# Recognizing a surface of small side chains on an I36 family protein

A surface rich in glycine, alanine and small polar residues poses an awkward problem: it offers little hydrophobic area to bury, and its polar groups are already well served by water. Such a site, formed by loops and strands, lies on a peptidase inhibitor family I36 protein from Streptosporangiales. An 87-residue minibinder meets it with helices 1 and 4. All structures here are computed, so every effect on binding is a prediction rather than a measurement.

Target sequence: MRFLSITLATAASVVAFAAPSFASTATVQETAHLTAAGTTYYTAYSAKDMIDCKAGRLCLYTAPNFRGMQVSWPAGNYTPDFTKIKCASGYCQTNGDFNDEASSWANNSTGMRYCVSRDIGGGGWDNSMPNLTQGNFGAGYDGQASSLSFQGCP

Starting binder sequence: QINSFAFMRAMAEVLMKQGGNLTEEEIEKKIKEVLEEFGVDVNSPEAQELIRRLMDAWKKYKSGKININEYAILVNKALGDFDDLVN

Folding the sequences together gives this model.
């Protein structure tokens, strides 16, 4: 399996020209990731403010109320193994990856049902994230998501 | 600046629920009405490009050239790109 893990993917697809705004009003910058399977996701970070879920995307967050590290997928993309999503220092637990980290979601997409699953590869249980909804994961799901899919969700 | 979730919900109603039963003229009119509801100048370049992309996707879907999942992907992409431009 090959990842485009080098930072080259970071600049080309995000091109957020936040520089004209002064630092006190800078927008959240995204890093684009293209997987070996040809799927795309973005990572973004905020120390304390909410990160908006862009239109047409499914978003997961390491903290409740849409905060912390955001991982977002344009509709039609997926990730079967959250251990492949690496976190910046201080945003994820001991392992430094997104596995078992998601605490909130926002589904700002339409026409495609999304869910997370407890296990890598889609096993365990599924928690559906209906289109155009958002919320905090409940106690049975908080901090346990390991994969994301839009096909075969309950 | 527009409320992204409210905008997406209004567009989803037109594009994913009503659109299969509308003529080309009717769905284009409804898309423009949603844009106007959210304060968007329908004659702006970004709005015209959005309308063009949505109408192209809808025509392909209605004619059977693409399935519902392909349609959803195109719709989400077009709306997402527009949202990025105006927010």
């Amino acid at each position: 399996m090959r990842f485009l893990s080098i930072t080259l993917a970071t600049a080309a697809s995000v091109v957020a020209f936040a520089a004209p705004s002064f630092a006190s009003t800078a927008t959240v910058q995204e890093t684009a990731h293209l997987t070996a399977a040809g799927t795309t996701y973005y990572t973004a970070y905020s120390a304390k403010d909410m990160i908006d879920c862009k239109a047409g995307r499914l978003c997961l967050y390491t903290a409740p109320n849409f905060r912390g590290m955001q991982v977002s997928w344009p509709a039609g993309n997926y990730t079967p193994d959250f251990t492949k999503i690496k976190c910046a220092s201080g945003y994820c637990q001991t392992n430094g990856d997104f596995n078992d980290e998601a605490s909130s979601w926002a589904n700002n997409s339409t026409g495609m049902r999304y869910c997370v699953s407890r296990d890598i590869g889609g096993g365990g249980w599924d928690n559906s994230m209906p289109n155009l909804t958002q919320g905090n994961f409940g106690a049975g799901y908080d901090g346990q998501a390991s994969s994301l899919s839009f096909q075969g969700c309950p | 600046q527009i409320n992204s979730f409210a905008f997406m919900r209004a567009m989803a109603e037109v594009l994913m629920k009503q659109g299969g039963n509308l003529t080309e003229e009717e769905i284009e009119k409804k898309i423009k009405e949603v844009l106007e509801e959210f304060g968007v100048d329908v004659n702006s370049p970004e709005a015209q490009e959005l309308i063009r992309r949505l109408m192209d996707a809808w025509k392909k879907y209605k004619s059977g050239k693409i399935n519902i999942n392909e349609y959803a992907i195109l719709v989400n992409k077009a709306l997402g790109d527009f949202d990025d431009l105006v927010n």

Each trial mutates the working design, the best binder so far, and is compared with it.

## Trial 1: G80K

Binder G80, in helix 4, lightly brushes target A55. The predicted result of G80K is a large setback. The variant has no reliable bound position, perhaps because a long, charged lysine cannot be accommodated so close to the target. Glycine stays.

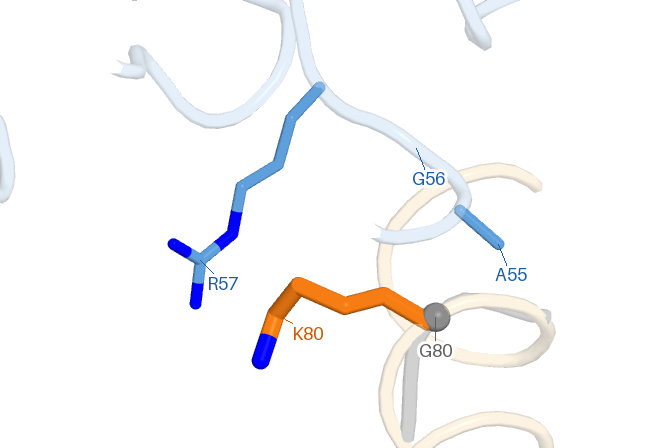
G80K laid onto the earlier design's pose near target A55, G56 and R57, with the old residue gray, the new one orange and target residues blue. Dashes in these pictures mark polar contacts in a single prediction; the text goes by what most predictions agree on, which may be fewer bonds.

## Trial 2: N76D and D81E

In binder helix 4, N76 rests against target G56, A75 and S109 and hydrogen-bonds to the T110 backbone, while binder D81 makes no lasting contact. Judged against the working design, this variant's predicted hold is far looser. No convincing complex emerges. Aspartate lacks asparagine's amide donor and may bury a charge, although D81E could share the blame. Both mutations are dropped.

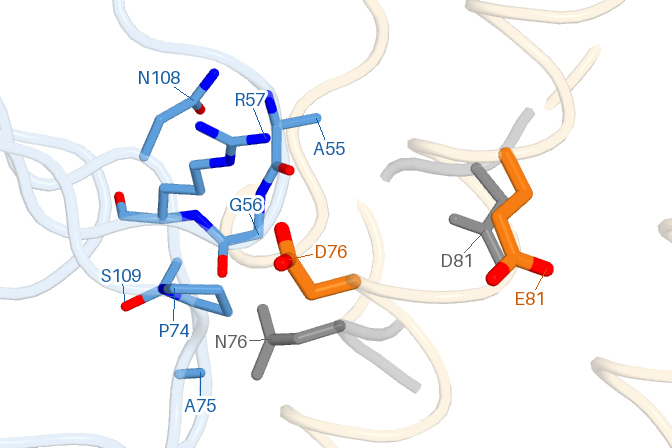
N76D and D81E laid onto the earlier pose, with target residues including G56, A75 and S109.

## Trial 3: G80A

Binder G80, which grazes target A55, now receives a methyl group. Introducing G80A decreases the predicted affinity. Alanine makes only glancing contact with target A55 and G56. It costs less than lysine, which suggests that the helix has little clearance here, and glycine remains.

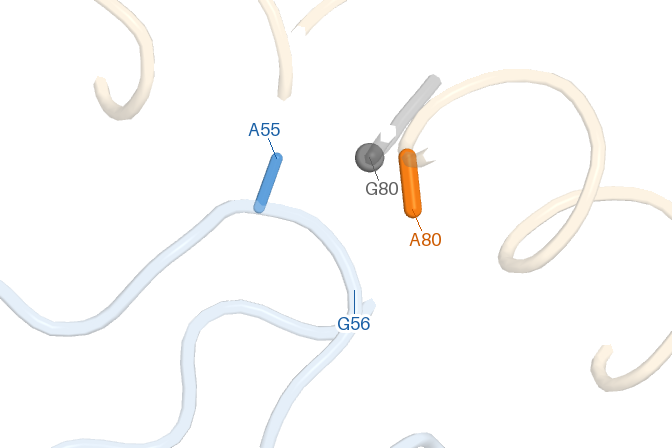
G80A beside target A55 and G56.

## Trial 4: D84P

Binder D84, late in helix 4, just reaches target K54. With D84P, the modelled grip loosens. Proline makes no sustained contact; it may disturb the helix, and it removes a possible attraction to the lysine. The mutation is discarded.

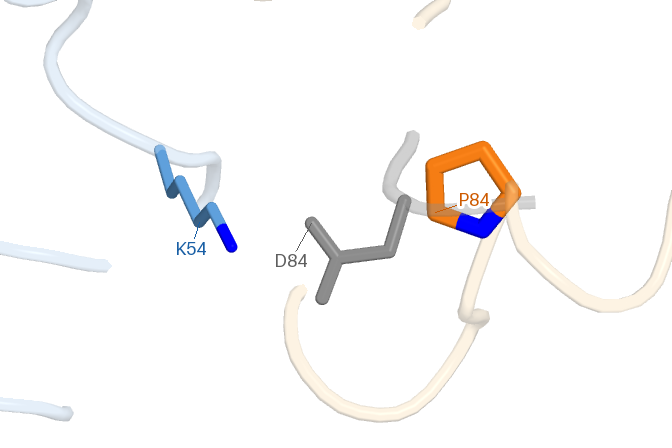
D84P with target K54.

## Trial 5: N76H and L79M

This helix 4 pair replaces binder N76, which bonds to the target T110 backbone, and binder L79, which skims target A55. Predicted binding moves sharply downward. The binder's placement becomes uncertain, and neither mutation is kept. A histidine ring may fit poorly where the amide sat, but its effect cannot be separated from that of L79M.

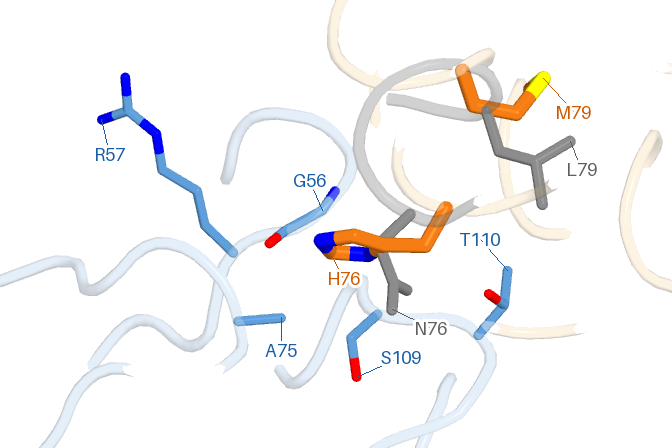
N76H and L79M with target G56, R57, A75, S109 and T110.

## Trial 6: N69D

Binder N69, early in helix 4, has no persistent target contact. In summary, N69D is a predicted improvement. Aspartate lightly touches target M112, which hardly explains the gain; a favorable charge near the helix's amino end is one possibility. N69D joins the working design.

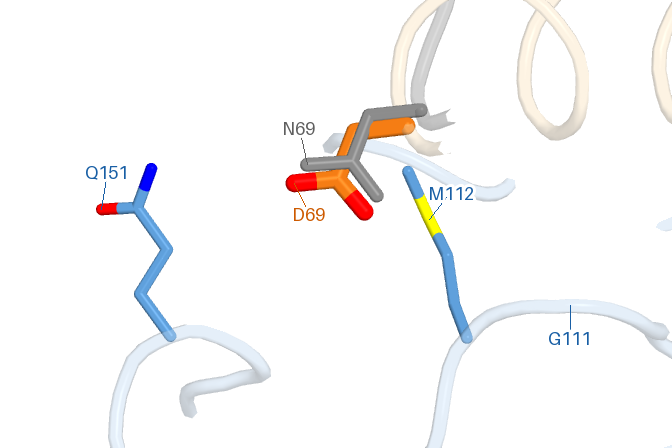
N69D near target G111, M112 and Q151.

## Trial 7: F5M and A72S

Binder F5, in helix 1, lies across target N107, N108, L132 and T133, and binder A72, in helix 4, sits against target G111. Relative to the working design, the variant's computed hold is much looser. Methionine retains only N108 and L132, serine merely brushes T110 and G111, and binder I73 leaves target G76. Thinner packing on both helices is the likely cause, and the pair is rejected.

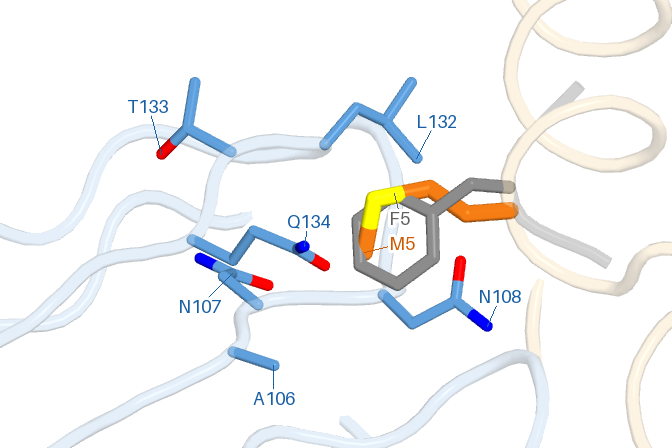
F5M with target residues including N107, N108, L132 and T133.

## Trial 8: S4K

Binder S4, in helix 1, hydrogen-bonds to target N108. Introducing S4K greatly decreases the expected affinity. Lysine only grazes target C53 and N108. New contacts elsewhere, including a hydrogen bond from binder Q1 to the target C53 backbone, fail to compensate. The short hydroxyl seems better placed for N108, and serine stays.

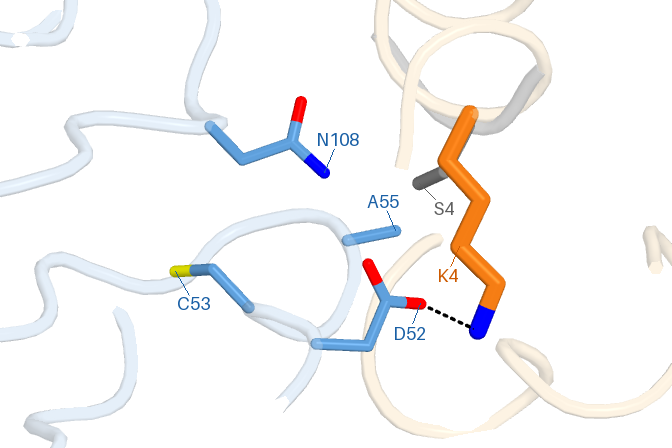
S4K with target D52, C53, A55 and N108.

## Trial 9: M8K and M16S

In helix 1, binder M8 nestles against target A55, N108 and S109, and binder M16 meets target T110. With both mutations, the predicted grip loosens drastically. No dependable binding arrangement remains. Both replacements are more polar, and lysine may bring charge into a covered patch, but their costs are not separated. Neither is retained.

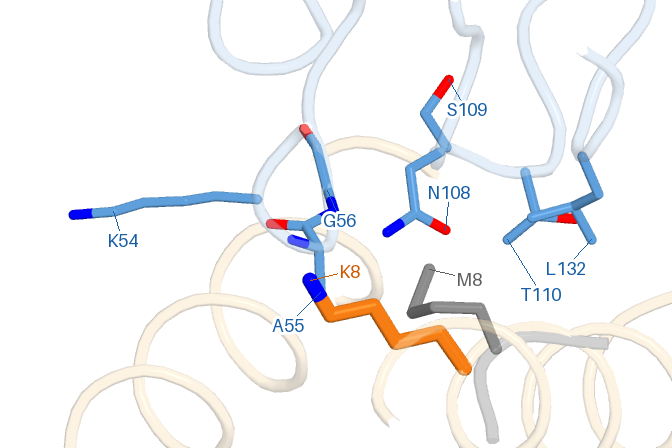
M8K laid onto the earlier pose, with target residues including A55, N108 and S109.

## Trial 10: S4W and A72F

Aromatic rings replace binder S4, the partner of target N108, and binder A72, which abuts target G111. The direction of predicted binding is steeply downward. Tryptophan meets target A55 without the N108 hydrogen bond, and phenylalanine covers target T110, G111 and M112. The binder shifts, gaining other contacts while its F5 loses target N107. The added bulk probably forces a poorer fit, and both mutations are dropped.

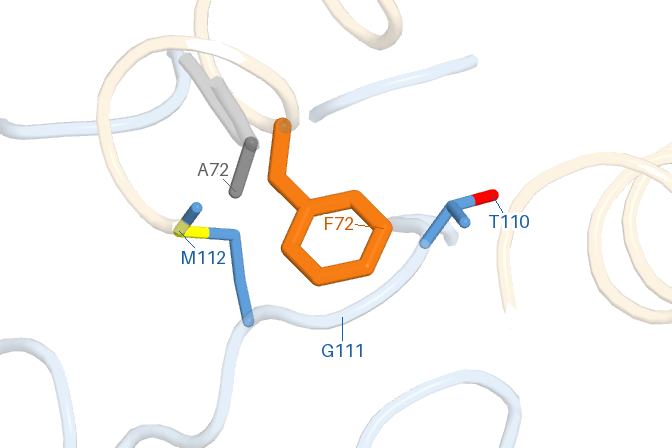
A72F against target T110, G111 and M112.

## Trial 11: R9W

Binder R9, in helix 1, lies along target L132 and hydrogen-bonds to its backbone. R9W amounts to a major predicted setback. Tryptophan keeps the packing but loses the bond. As the binder moves, its S4 no longer bonds to target N108 and its F5 leaves target N107 and T133. Arginine, which is retained, may hold this helix in register.

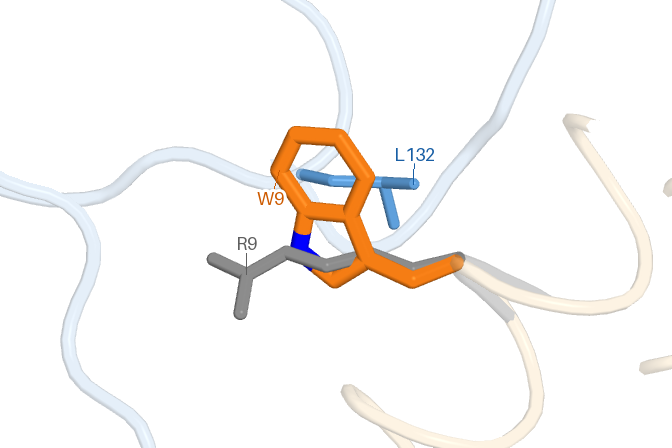
R9W at target L132, with the old binder laid onto the new pose.

## Trial 12: D69Y and L85I

In helix 4, binder D69 brushes target M112, while binder L85 has no regular target partner. Compared with the working design, this variant's modelled hold is looser. Tyrosine only skims target M112 and F150, isoleucine gains no partner, and binder M8 takes over from A12 against target T110. Losing the helpful aspartate is a plausible cause, though L85I may contribute. The pair is set aside.

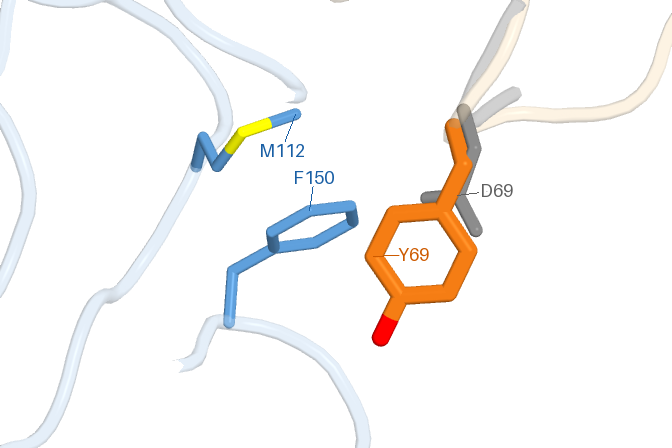
D69Y near target M112 and F150.

## Trial 13: P45K and I68F

Neither binder P45, in helix 3, nor I68, in helix 4, consistently touches the target. Introducing P45K and I68F increases the predicted affinity. Phenylalanine now rests on target G111, while lysine makes no lasting contact. A flat ring plausibly suits the backbone that glycine leaves exposed, although P45K could act through the binder's fold. Both enter the working design.

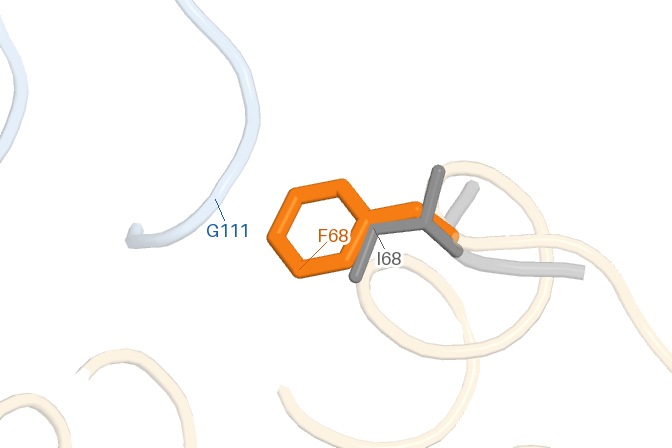
I68F with target G111.

## Trial 14: F5Y and R9M

Binder F5 spans target N107, N108, L132 and T133, and binder R9 bonds to the L132 backbone. The double mutant's computed grip loosens severely. It cannot be placed reliably on the target and is discarded. Tyrosine's hydroxyl may lack room, and methionine cannot donate arginine's hydrogen bond; either or both could matter.

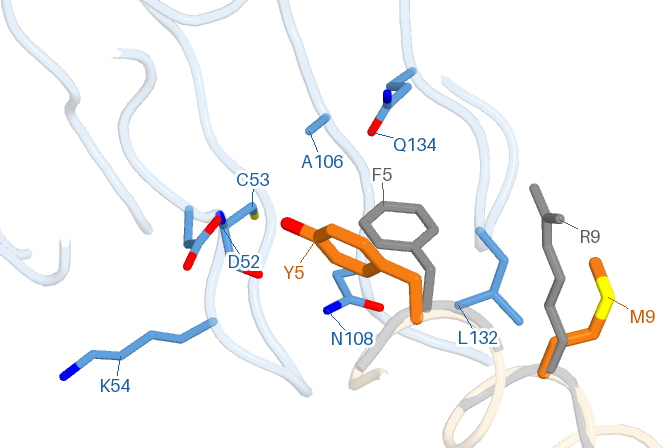
F5Y and R9M laid onto the earlier pose, with target residues including A106, N108 and L132.

## Trial 15: F5I

Here binder F5 alone changes, trading the ring that covers the target strands around N108 and L132 for a branched chain. Predicted binding turns strongly downward. Isoleucine holds only L132, and the binder shifts. Hydrophobicity apparently cannot substitute for the ring's reach and shape, so phenylalanine stays.

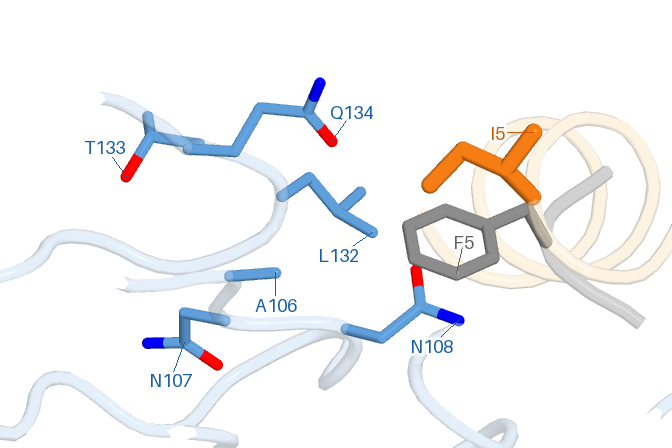
F5I with target residues including N107, N108, L132 and T133.

## Trial 16: A12H and N76H

Binder A12, in helix 1, presses against target T110, whose backbone bonds to binder N76. The predicted result of placing histidine at both positions is a large setback. No well-defined complex forms, and the pair is rejected. The rings may crowd the same target loop, though neither is tested alone.

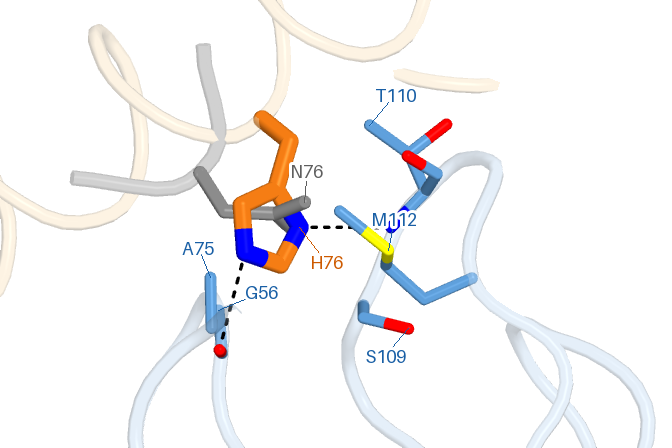
N76H with target G56, A75, S109, T110 and M112.

## Trial 17: M16I and D83L

Binder M16, in helix 1, now contacts target T110 and G111, and binder D83, in helix 4, leans on target A55. Judged against the working design, the variant's predicted hold is firmer. Isoleucine keeps both partners, while leucine only grazes A55. These contacts do not explain the gain; a less flexible chain at 16 or the removal of a partly buried charge at 83 might. Both mutations are kept.

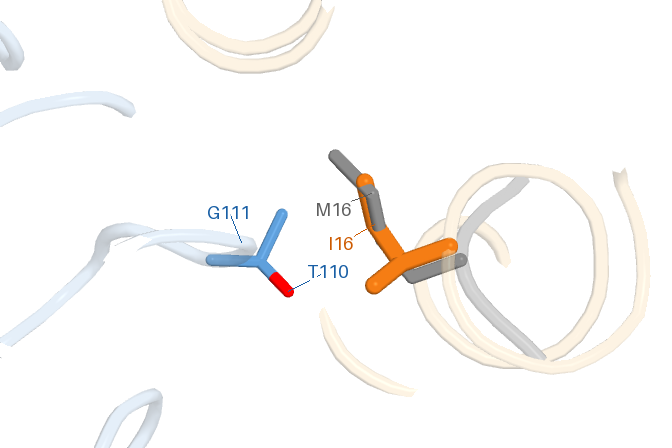
M16I against target T110 and G111.

## The design with M16I, P45K, I68F, N69D and D83L

The best design overall carries these five mutations and is predicted to bind far better than the start, with a confidently modelled interface.

Final binder sequence: QINSFAFMRAMAEVLIKQGGNLTEEEIEKKIKEVLEEFGVDVNSKEAQELIRRLMDAWKKYKSGKINFDEYAILVNKALGDFLDLVN

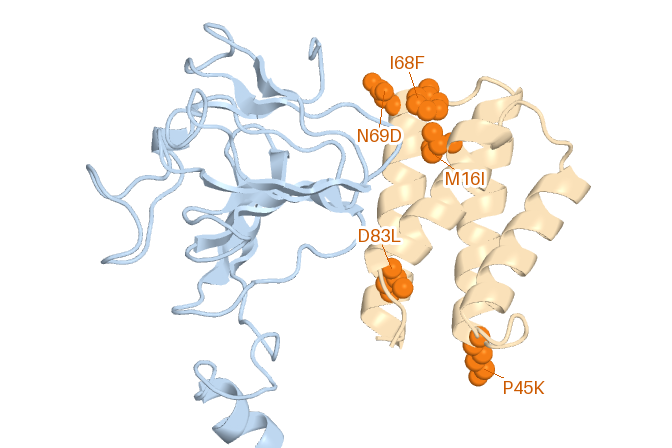
The final complex, with the target pale blue, the binder pale orange and side chains that differ from the start as orange spheres.

## What this target wants from a binder

On binder helix 1, the predictions favor phenylalanine at 5 across the target strands, flanked by hydrogen bonds from serine at 4 to target N108 and from arginine at 9 to the target L132 backbone. Nonpolar side chains at 8, 12 and 16 complete this face.

On helix 4, they favor asparagine at 76 for the target T110 backbone and a small alanine at 72, although both conclusions rest on paired mutations. Glycine is preferred at 80, and aspartate at 69, which finally lies against target M112. Phenylalanine at 68, over target G111, is supported only together with P45K, and isoleucine at 16 only with D83L.

The predictions disfavor added bulk or charge where the helices approach the target closely, proline at 84, and any replacement tried that gives up one of these hydrogen bonds, even when new contacts appear elsewhere.